# Mutating a nanobody against hydroxymyristoyl-ACP dehydratase

The target is a hydroxymyristoyl-ACP dehydratase from Gammaproteobacteria, or possibly one domain of it. The binder is a nanobody with three recognition loops, CDR1 to CDR3.

Target sequence: MPATHSPPRARHCAGAQVPAGHPCLAGHFPGNPVVPAVVLLERVLDALHAWRGPQWRLHRIVAAKFVSALRPDERFDIELTMDGTRLDFRCQSDGRLLAHGSWEVAQ

Starting nanobody: QVQLQESGGGLVQAGGSLRLSCAASGITLRFFNAAWYRQTPGKQRERIAIISSRGISLYVDSVKGRFTISRDDAKNTMYLQMNSLIPEDTAVYYCNLDVENEEADKDFWGRGTQVTVSS

Backbone model:
């Protein structure tokens, strides 16, 4: 029975944004303001906590690639896939890939 | 008045290690992203490591795997552990908050701490 059907990995999707008033942006940003990459990753952590609970911690960033910038107030989607202690993430805004990567997480 | 004070620099042989400290006063570091920068003469300051308020860190490629940024919010201090140092790491190292408002507190830089790596 199990050999003919592998269960899908656990998967979760959440919407997110970083508002223009966020402290990391500190008001005015000349030119073309962008959200710092570590703040985008905090939204990934928030999505994990909402999905699995706040006891889950980021142990190690295995990989993280930042493909395009996130703007203040721009809504985006976070897709999480979890297999044991491995968390994969993908962040997109209207089909535009922002970031993807893998974390090692722990309770 | 916000003050960030760097310490821990010095002269070290290639392959050696140093740990830099950044003590904050007049601000509660816990609420901010914080970063280490370095500057060589004649060049612009480069942000080499950043740590978010919740402990997520990122590095430029030239230091990834060798340097580790960390924070101790109870001591209002952040650190940069520098291992496997090479002569190219010679620079003045500064800490600061990683804010995107370039018009506020932009001239708020301390003296930095000199790191010199001899071959």
């Amino acid at each position: 029975m199990p050999a003919t059907h592998s269960p899908p990995r656990a998967r979760h999707c959440a919407g997110a944004q970083v508002p223009a008033g966020h402290p990391c942006l500190a008001g005015h940003f000349p030119g073309n303001p962008v959200v710092p990459a570590v703040v985008l990753l905090e939204r990934v952590l928030d999505a994990l906590h909402a999905w699995r609970g706040p006891q889950w911690r980021l142990h190690r960033i295995v990989a993280a690639k930042f493909v395009s910038a996130l703007r203040p107030d721009e809504r985006f989607d976070i897709e999480l896939t979890m297999d044991g202690t491995r968390l994969d993430f993908r962040c997109q805004s209207d089909g535009r890939l922002l970031a993807h990567g893998s974390w090692e997480v722990a309770q | 008045q916000v003050q960030l004070q760097e310490s821990g620099g010095g002269l070290v042989q290639a392959g050696g290690s140093l740990r830099l400290s950044c003590a904050a006063s007049g601000i509660t570091l816990r609420f901010f992203n914080a970063a280490w920068y370095r500057q060589t003469p004649g060049k612009q300051r480069e942000r080499i490591a950043i740590i978010s308020s919740r402990g997520i860190s990122l590095y430029v490629d030239s230091v990834k795997g060798r340097f580790t940024i960390s924070r101790d919010d109870a001591k209002n201090t952040m650190y940069l552990q520098m291992n496997s140092l090479i002569p190219e790491d010679t620079a003045v190292y500064y800490c600061n908050l990683d804010v995107e408002n370039e018009e506020a507190d932009k001239d708020f830089w301390g003296r930095g701490t000199q790191v010199t790596v001899s071959s």

The site on the target comprises helical residues (Pro23, Cys24, Ala37, Val38, Leu41, Glu42, Leu45, Asp46, His49), loop residues (Ala26, Gly27, His28, Pro36) and strand residues (Leu58, Ile61, Phe66). Numbering runs sequentially along each chain and follows no antibody scheme.

Each effect described here is computed from a predicted interface, so neither structures nor outcomes are measured. Every step mutates the best design so far, called the parent.

## Step 1: Ser52→Lys/Glu102→Pro

This double mutant is a poorer predicted binder than the starting design. It adds a long cation to CDR2 and constrains the CDR3 backbone, but neither design can be placed reliably on the target, so contacts offer no explanation.

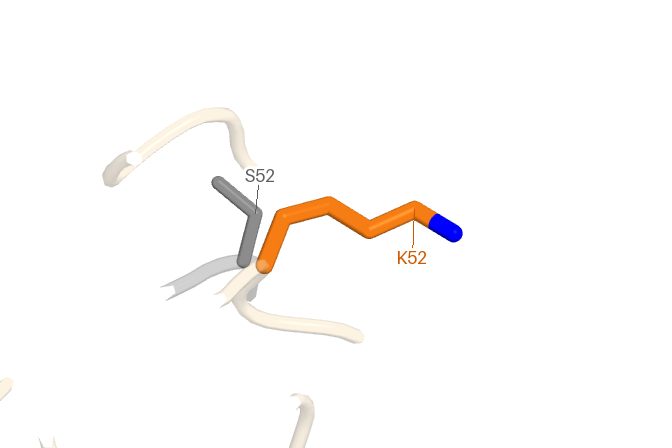
Ser52→Lys, with the old side chain gray and the new orange; target residues, blue in close-ups, are too distant to appear. Here and below, any dashes link polar atoms that lie close in one sampled model; the text goes by what most predictions agree on, which may be fewer bonds.

## Step 2: Ser57→Gly

Predicted affinity falls with Ser57→Gly. Glycine removes a hydroxyl and loosens the CDR2 backbone, but the binding geometry is uncertain before and after.

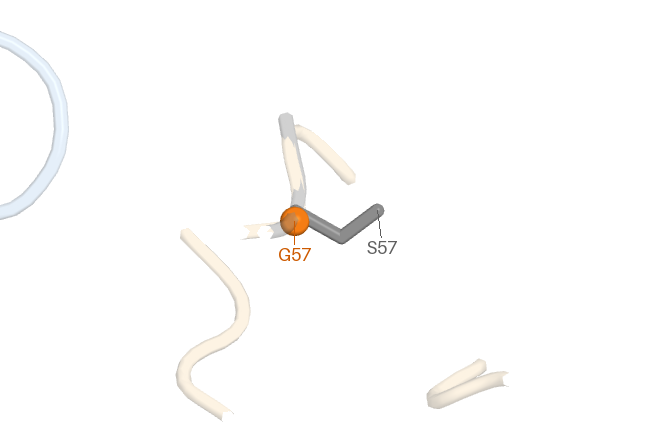
Ser57→Gly, with no target residue near enough to draw.

## Step 3: Ser52→His

The Ser52→His variant scores below the parent. An imidazole ring replaces a small CDR2 side chain, again without a dependable complex to interpret.

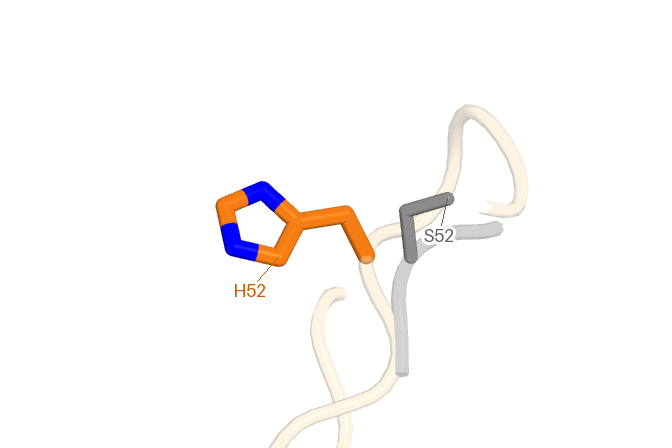
Ser52→His, with no target residue in range.

## Step 4: Ser53→Tyr

With Ser53→Tyr, predicted affinity decreases. The added aromatic bulk in CDR2 leaves the docking unresolved, and the starting design remains the parent.

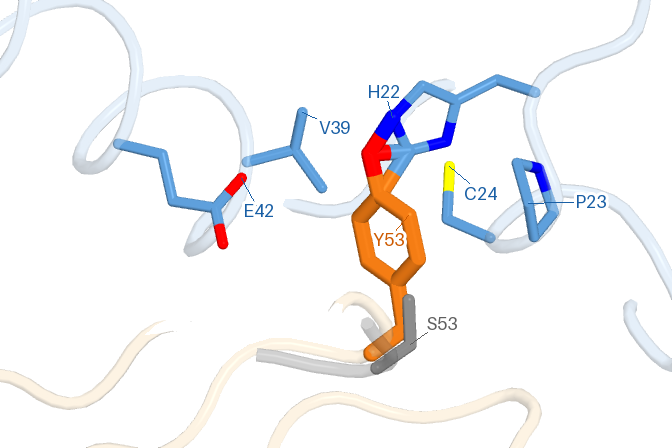
Ser53→Tyr beside target His22, Pro23, Cys24, Val39 and Glu42.

## Step 5: Leu29→Ser

Leu29→Ser gives a better predicted binder and is carried forward. The nanobody now takes a definite position on the target, although its Ser29, in CDR1, makes no persistent contact. The benefit is presumably indirect, perhaps through the shape of the loop.

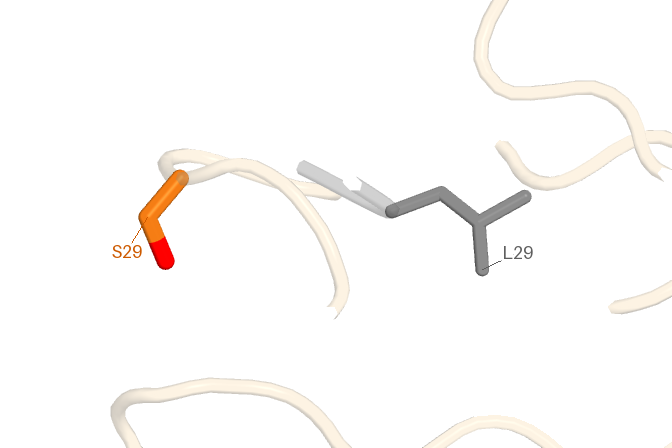
Leu29→Ser, with no target residue close enough to show.

## Step 6: Asn33→Leu/Asp105→Thr

Predicted affinity rises with Asn33→Leu/Asp105→Thr, and both mutations are kept. In CDR1, Asn33 only grazes the target, whereas Leu33 rests against its Cys24, Pro36 and Val39, a nonpolar patch suited to a hydrocarbon side chain.

In CDR3, Asp105 has no regular partner, but Thr105 lies against target Pro23 and Ala26 and hydrogen-bonds to the Pro23 backbone. A hydrogen bond from binder Asp98 to target His28 is lost. Either mutation could account for the net gain.

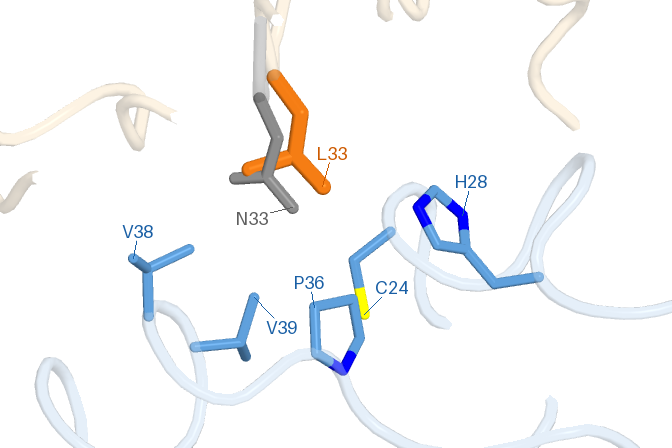
Asn33→Leu among target Cys24, His28, Pro36, Val38 and Val39.

## Step 7: Ser53→Pro/Glu100→Arg

This pair scores above the parent and replaces it. Binder Ser53 merely brushes target Glu42, while Pro53 sets its ring against target Cys24 and may stiffen CDR2. In CDR3, the unengaged Glu100 gives way to an arginine that lies along target Pro23 and Ala26.

Other contacts shift too. Binder Phe31 takes over from Phe32 and Thr105 in packing against target Pro23, and binder Ile56 replaces Arg54 against target Leu45. The credit cannot be divided between the two mutations.

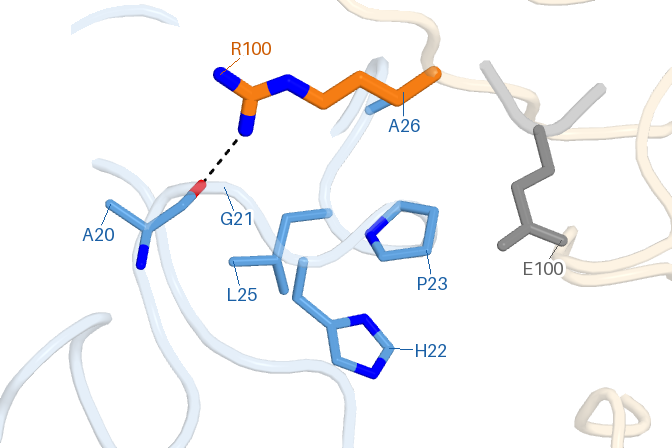
Glu100→Arg near target Gly21, Pro23, Ala26 and their neighbors.

## Step 8: Leu33→Asn

Reverting Leu33→Asn makes a poorer predicted binder, so leucine stays. Asparagine keeps the contact with target Cys24 but loses Pro36. This single mutation isolates a contribution from leucine, probably because it covers the nonpolar patch without burying a polar amide.

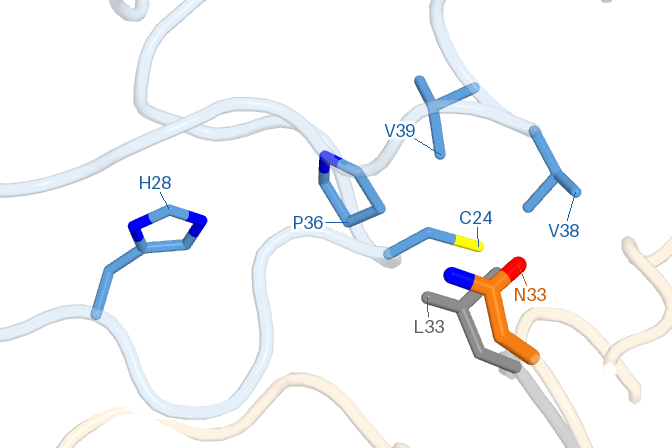
Leu33→Asn with target Cys24, His28, Pro36, Val38 and Val39.

## Step 9: Arg54→His

Predicted affinity decreases with Arg54→His. Arg54, in CDR2, leans on target Glu42, hydrogen-bonds to it through the backbone and forms a salt bridge with target Asp46. Histidine keeps both Glu42 contacts and adds a second hydrogen bond there, while binder Arg100 picks up target Gly21. The salt bridge disappears, however, suggesting that arginine's reach and charge are worth more than these additions.

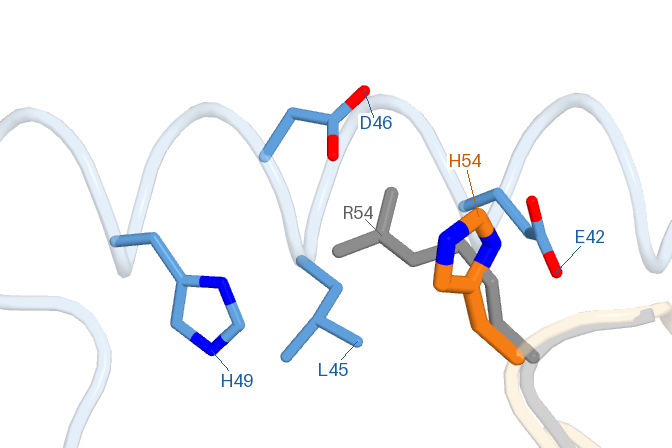
Arg54→His facing target Glu42, Leu45, Asp46 and His49.

## Step 10: Ser52→Ala/Arg100→Gly

The double mutant scores far below the parent and no longer docks reliably. In the parent, Ser52 fits against target Val38 and Glu42 and hydrogen-bonds to the latter, while Arg100 covers target Pro23 and Ala26. Alanine lacks the hydroxyl and glycine the entire side chain, so either loss could be responsible.

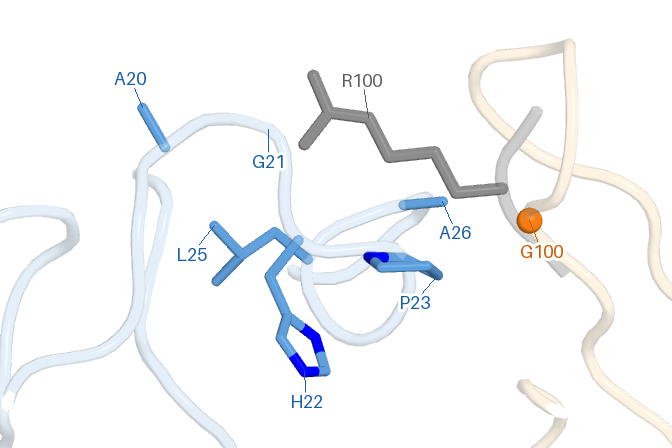
Arg100→Gly near target Pro23, Ala26 and surrounding residues.

## Step 11: Leu58→Tyr/Asp98→Gly

Predicted affinity increases with Leu58→Tyr/Asp98→Gly, which becomes the parent. Binder Leu58, in CDR2, nestles among target Ala37, Val38, Leu41 and Phe66. Tyrosine retains only Phe66 but hydrogen-bonds to the backbone of target Ala64.

In CDR3, Asp98 touches target His28 and, in the outgoing parent, is once more hydrogen-bonded to it. Gly98 has no lasting contact, yet binder Asp107 now meets target Gly27, and binder Phe32 and Thr105 return to target Pro23 in place of Phe31. This step alone cannot say which mutation helps.

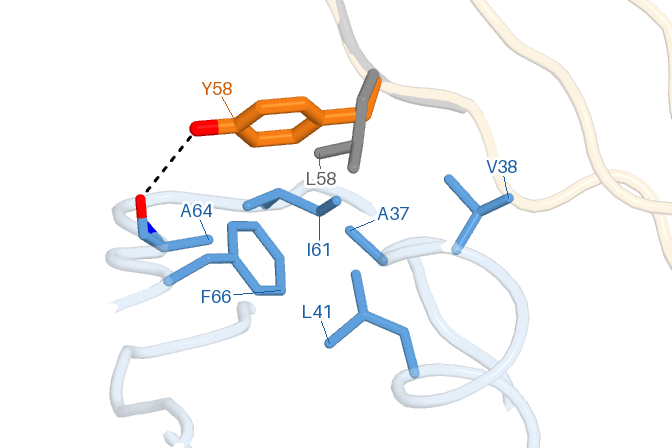
Leu58→Tyr among target Ala37, Val38, Leu41, Ile61, Ala64 and Phe66.

## Step 12: Gly98→Asp

With Gly98→Asp, predicted affinity falls sharply. Restoring aspartate while Tyr58 remains leaves no trustworthy complex, which points to glycine as the source of the preceding gain. Since glycine has no regular partner on the target, it may act by giving CDR3 room to settle or by removing an awkwardly placed charge.

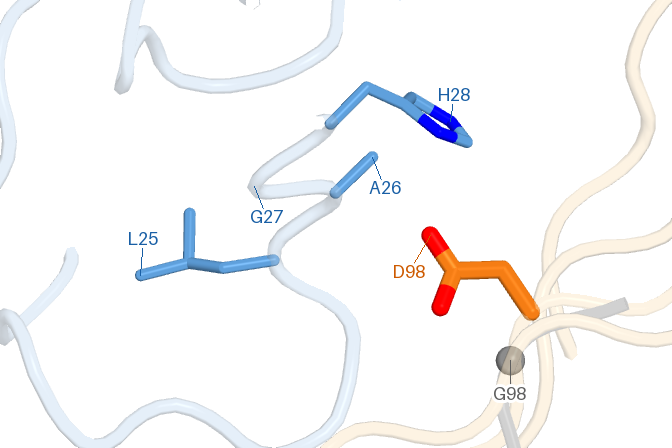
Gly98→Asp beside target Leu25, Ala26, Gly27 and His28.

## Step 13: Ile50→Arg

Ile50→Arg yields a far poorer predicted binder, with no well-defined placement. Ile50, in CDR2, presses against target Val38. A long, charged side chain probably cannot fit there or recover the cost of shedding its water.

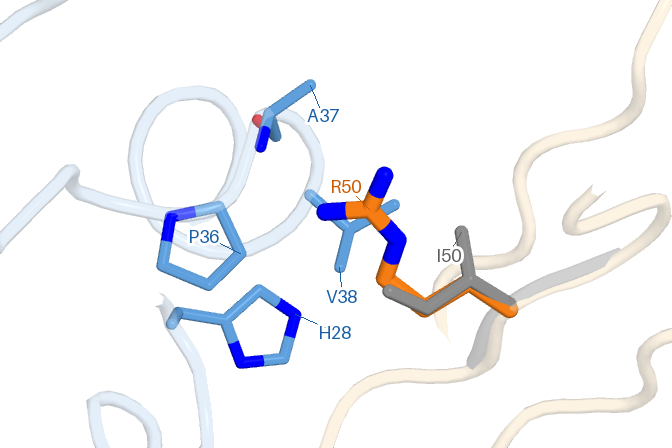
Ile50→Arg overlaid on the parent's pose, with target His28, Pro36, Ala37 and Val38.

## Step 14: Tyr58→Leu

The reversion Tyr58→Leu scores above the parent and is retained. The binder gives up its hydrogen bond to target Ala64 but regains Ala37, Val38 and Leu41 alongside Phe66. Filling this hydrophobic patch appears to matter more than one polar bond. The new parent differs from that of step 7 only by Asp98→Gly, so tyrosine seems to have been a passenger on a favorable mutation.

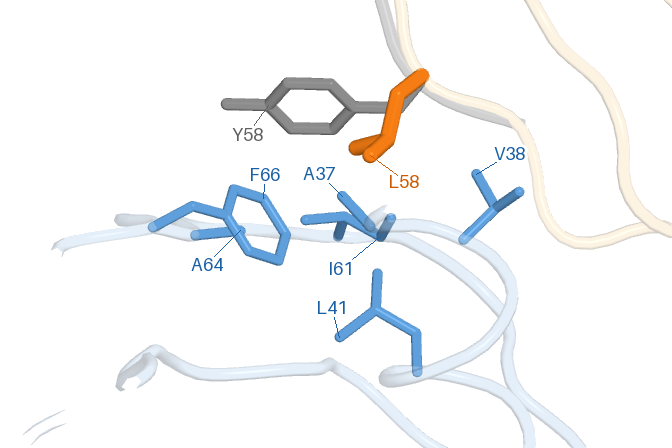
Tyr58→Leu among target Ala37, Val38, Leu41, Ile61, Ala64 and Phe66.

## Step 15: Ser52→Lys/Thr105→Ile

Predicted affinity decreases steeply with this pair, and the docking becomes uncertain. Lysine could in principle pair with target Glu42, but is probably too long for the space Ser52 occupies beside target Val38. Isoleucine removes the hydroxyl from a residue lying on target Pro23 and Ala26. Neither effect is isolated.

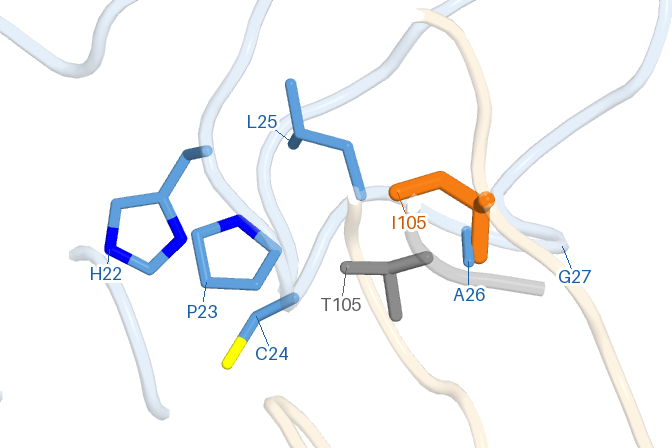
Thr105→Ile overlaid on the parent's pose, with target His22 through Gly27.

## Step 16: Ile50→Met/Ser52→Asp

This variant is a much poorer predicted binder and has no settled orientation. Both original residues contact target Val38. Methionine changes the shape offered to it, and aspartate would put a negative charge beside target Glu42, the hydrogen-bond partner of Ser52. Repulsion is plausible, though methionine may share the blame.

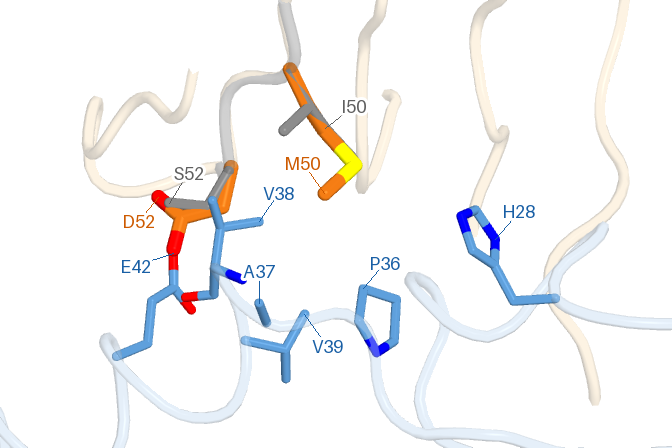
Ile50→Met/Ser52→Asp overlaid on the parent's pose, near target Val38, Glu42 and their neighbors.

## Step 17: Ser57→Tyr

Ser57→Tyr scores below the parent. Serine only skims target Val38 and Ile61, whereas tyrosine lies against Ile61 and hydrogen-bonds to its backbone. Its neighbors change partners, however: binder Ile56 trades target Leu58 for Trp103, and the binder's own Leu58 loses target Leu41. Binder Phe31 also displaces Phe32 at target Pro23. The ring seems to gain its contacts at the expense of better packing around it.

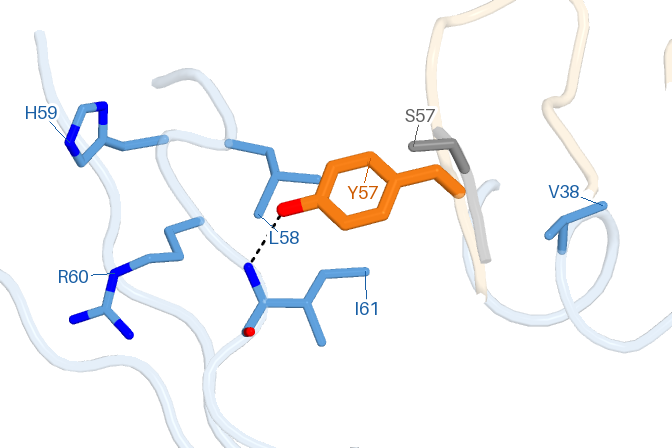
Ser57→Tyr beside target Val38 and Leu58 through Ile61.

## Step 18: Pro53→Leu

Predicted affinity falls a long way with Pro53→Leu. The binder residue gains a backbone hydrogen bond to target Glu42 but leaves target Cys24. Both side chains are nonpolar, so proline's advantage probably lies in its compact ring and its restraint of CDR2.

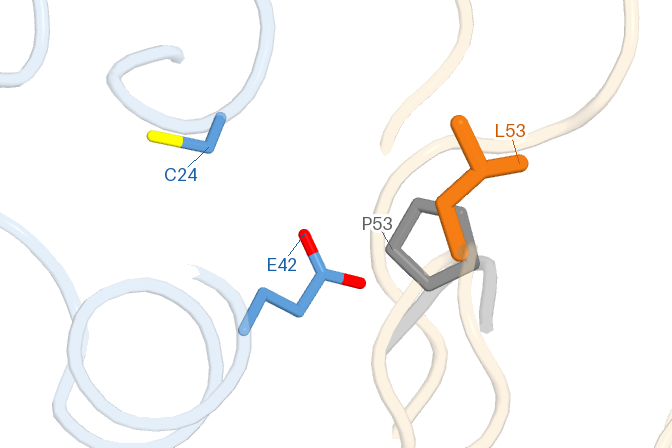
Pro53→Leu with target Cys24 and Glu42.

## Step 19: Ile50→Asn/Ser52→Lys

The pair scores far below the parent and cannot be positioned with confidence. Asparagine would present a polar amide to target Val38, and lysine would crowd the spot where serine bonds to target Glu42. The result agrees with earlier mutations at both positions without separating their effects.

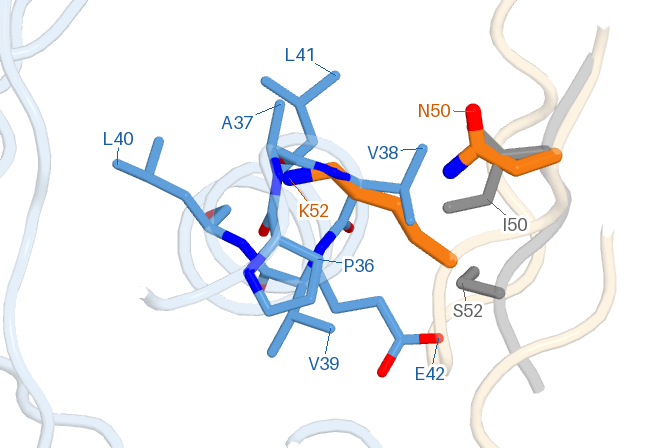
Ile50→Asn/Ser52→Lys overlaid on the parent's pose, with target Pro36 through Glu42.

## The resulting design

The best design overall comes from step 14 and carries Leu29→Ser/Asn33→Leu/Ser53→Pro/Asp98→Gly/Glu100→Arg/Asp105→Thr. It is a far better predicted binder than the starting nanobody, and its interface is modelled with confidence.

Final nanobody: QVQLQESGGGLVQAGGSLRLSCAASGITSRFFLAAWYRQTPGKQRERIAIISPRGISLYVDSVKGRFTISRDDAKNTMYLQMNSLIPEDTAVYYCNLGVRNEEATKDFWGRGTQVTVSS

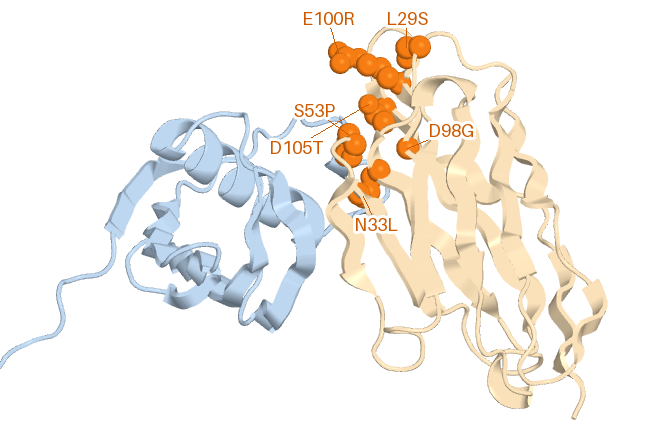
The final complex, with the target pale blue, the binder pale orange and the side chains that differ from the start as orange spheres.

## What the target wants from a binder

The predictions favor a closely fitting, largely hydrophobic interface centered on CDR2. Binder Ile50, Ile56 and Leu58 supply aliphatic side chains that together cover target Val38, Leu41, Leu45 and Phe66. Two polar residues meet the target's acids: a small serine at binder position 52 hydrogen-bonds to Glu42, and a long, cationic arginine at 54 reaches Asp46.

Against target Cys24, the preferred binder residues are proline at 53 and leucine at 33. Binder Phe32 and Thr105 cover target Pro23, and framework Arg47 hydrogen-bonds to target His28, although none of these three is tested alone. Binder Ser29 and Gly98 are favored without steady contacts, while the separate worth of Arg100 remains unknown.

In the binder, the predictions argue against charge or polarity at 50, larger or charged residues at 52, aspartate at 98, and replacing Pro53 with leucine or Ser57 with glycine. They also discourage trading established contacts for an extra hydrogen bond: His54, Tyr57 and Tyr58 each add one, and each lowers predicted affinity.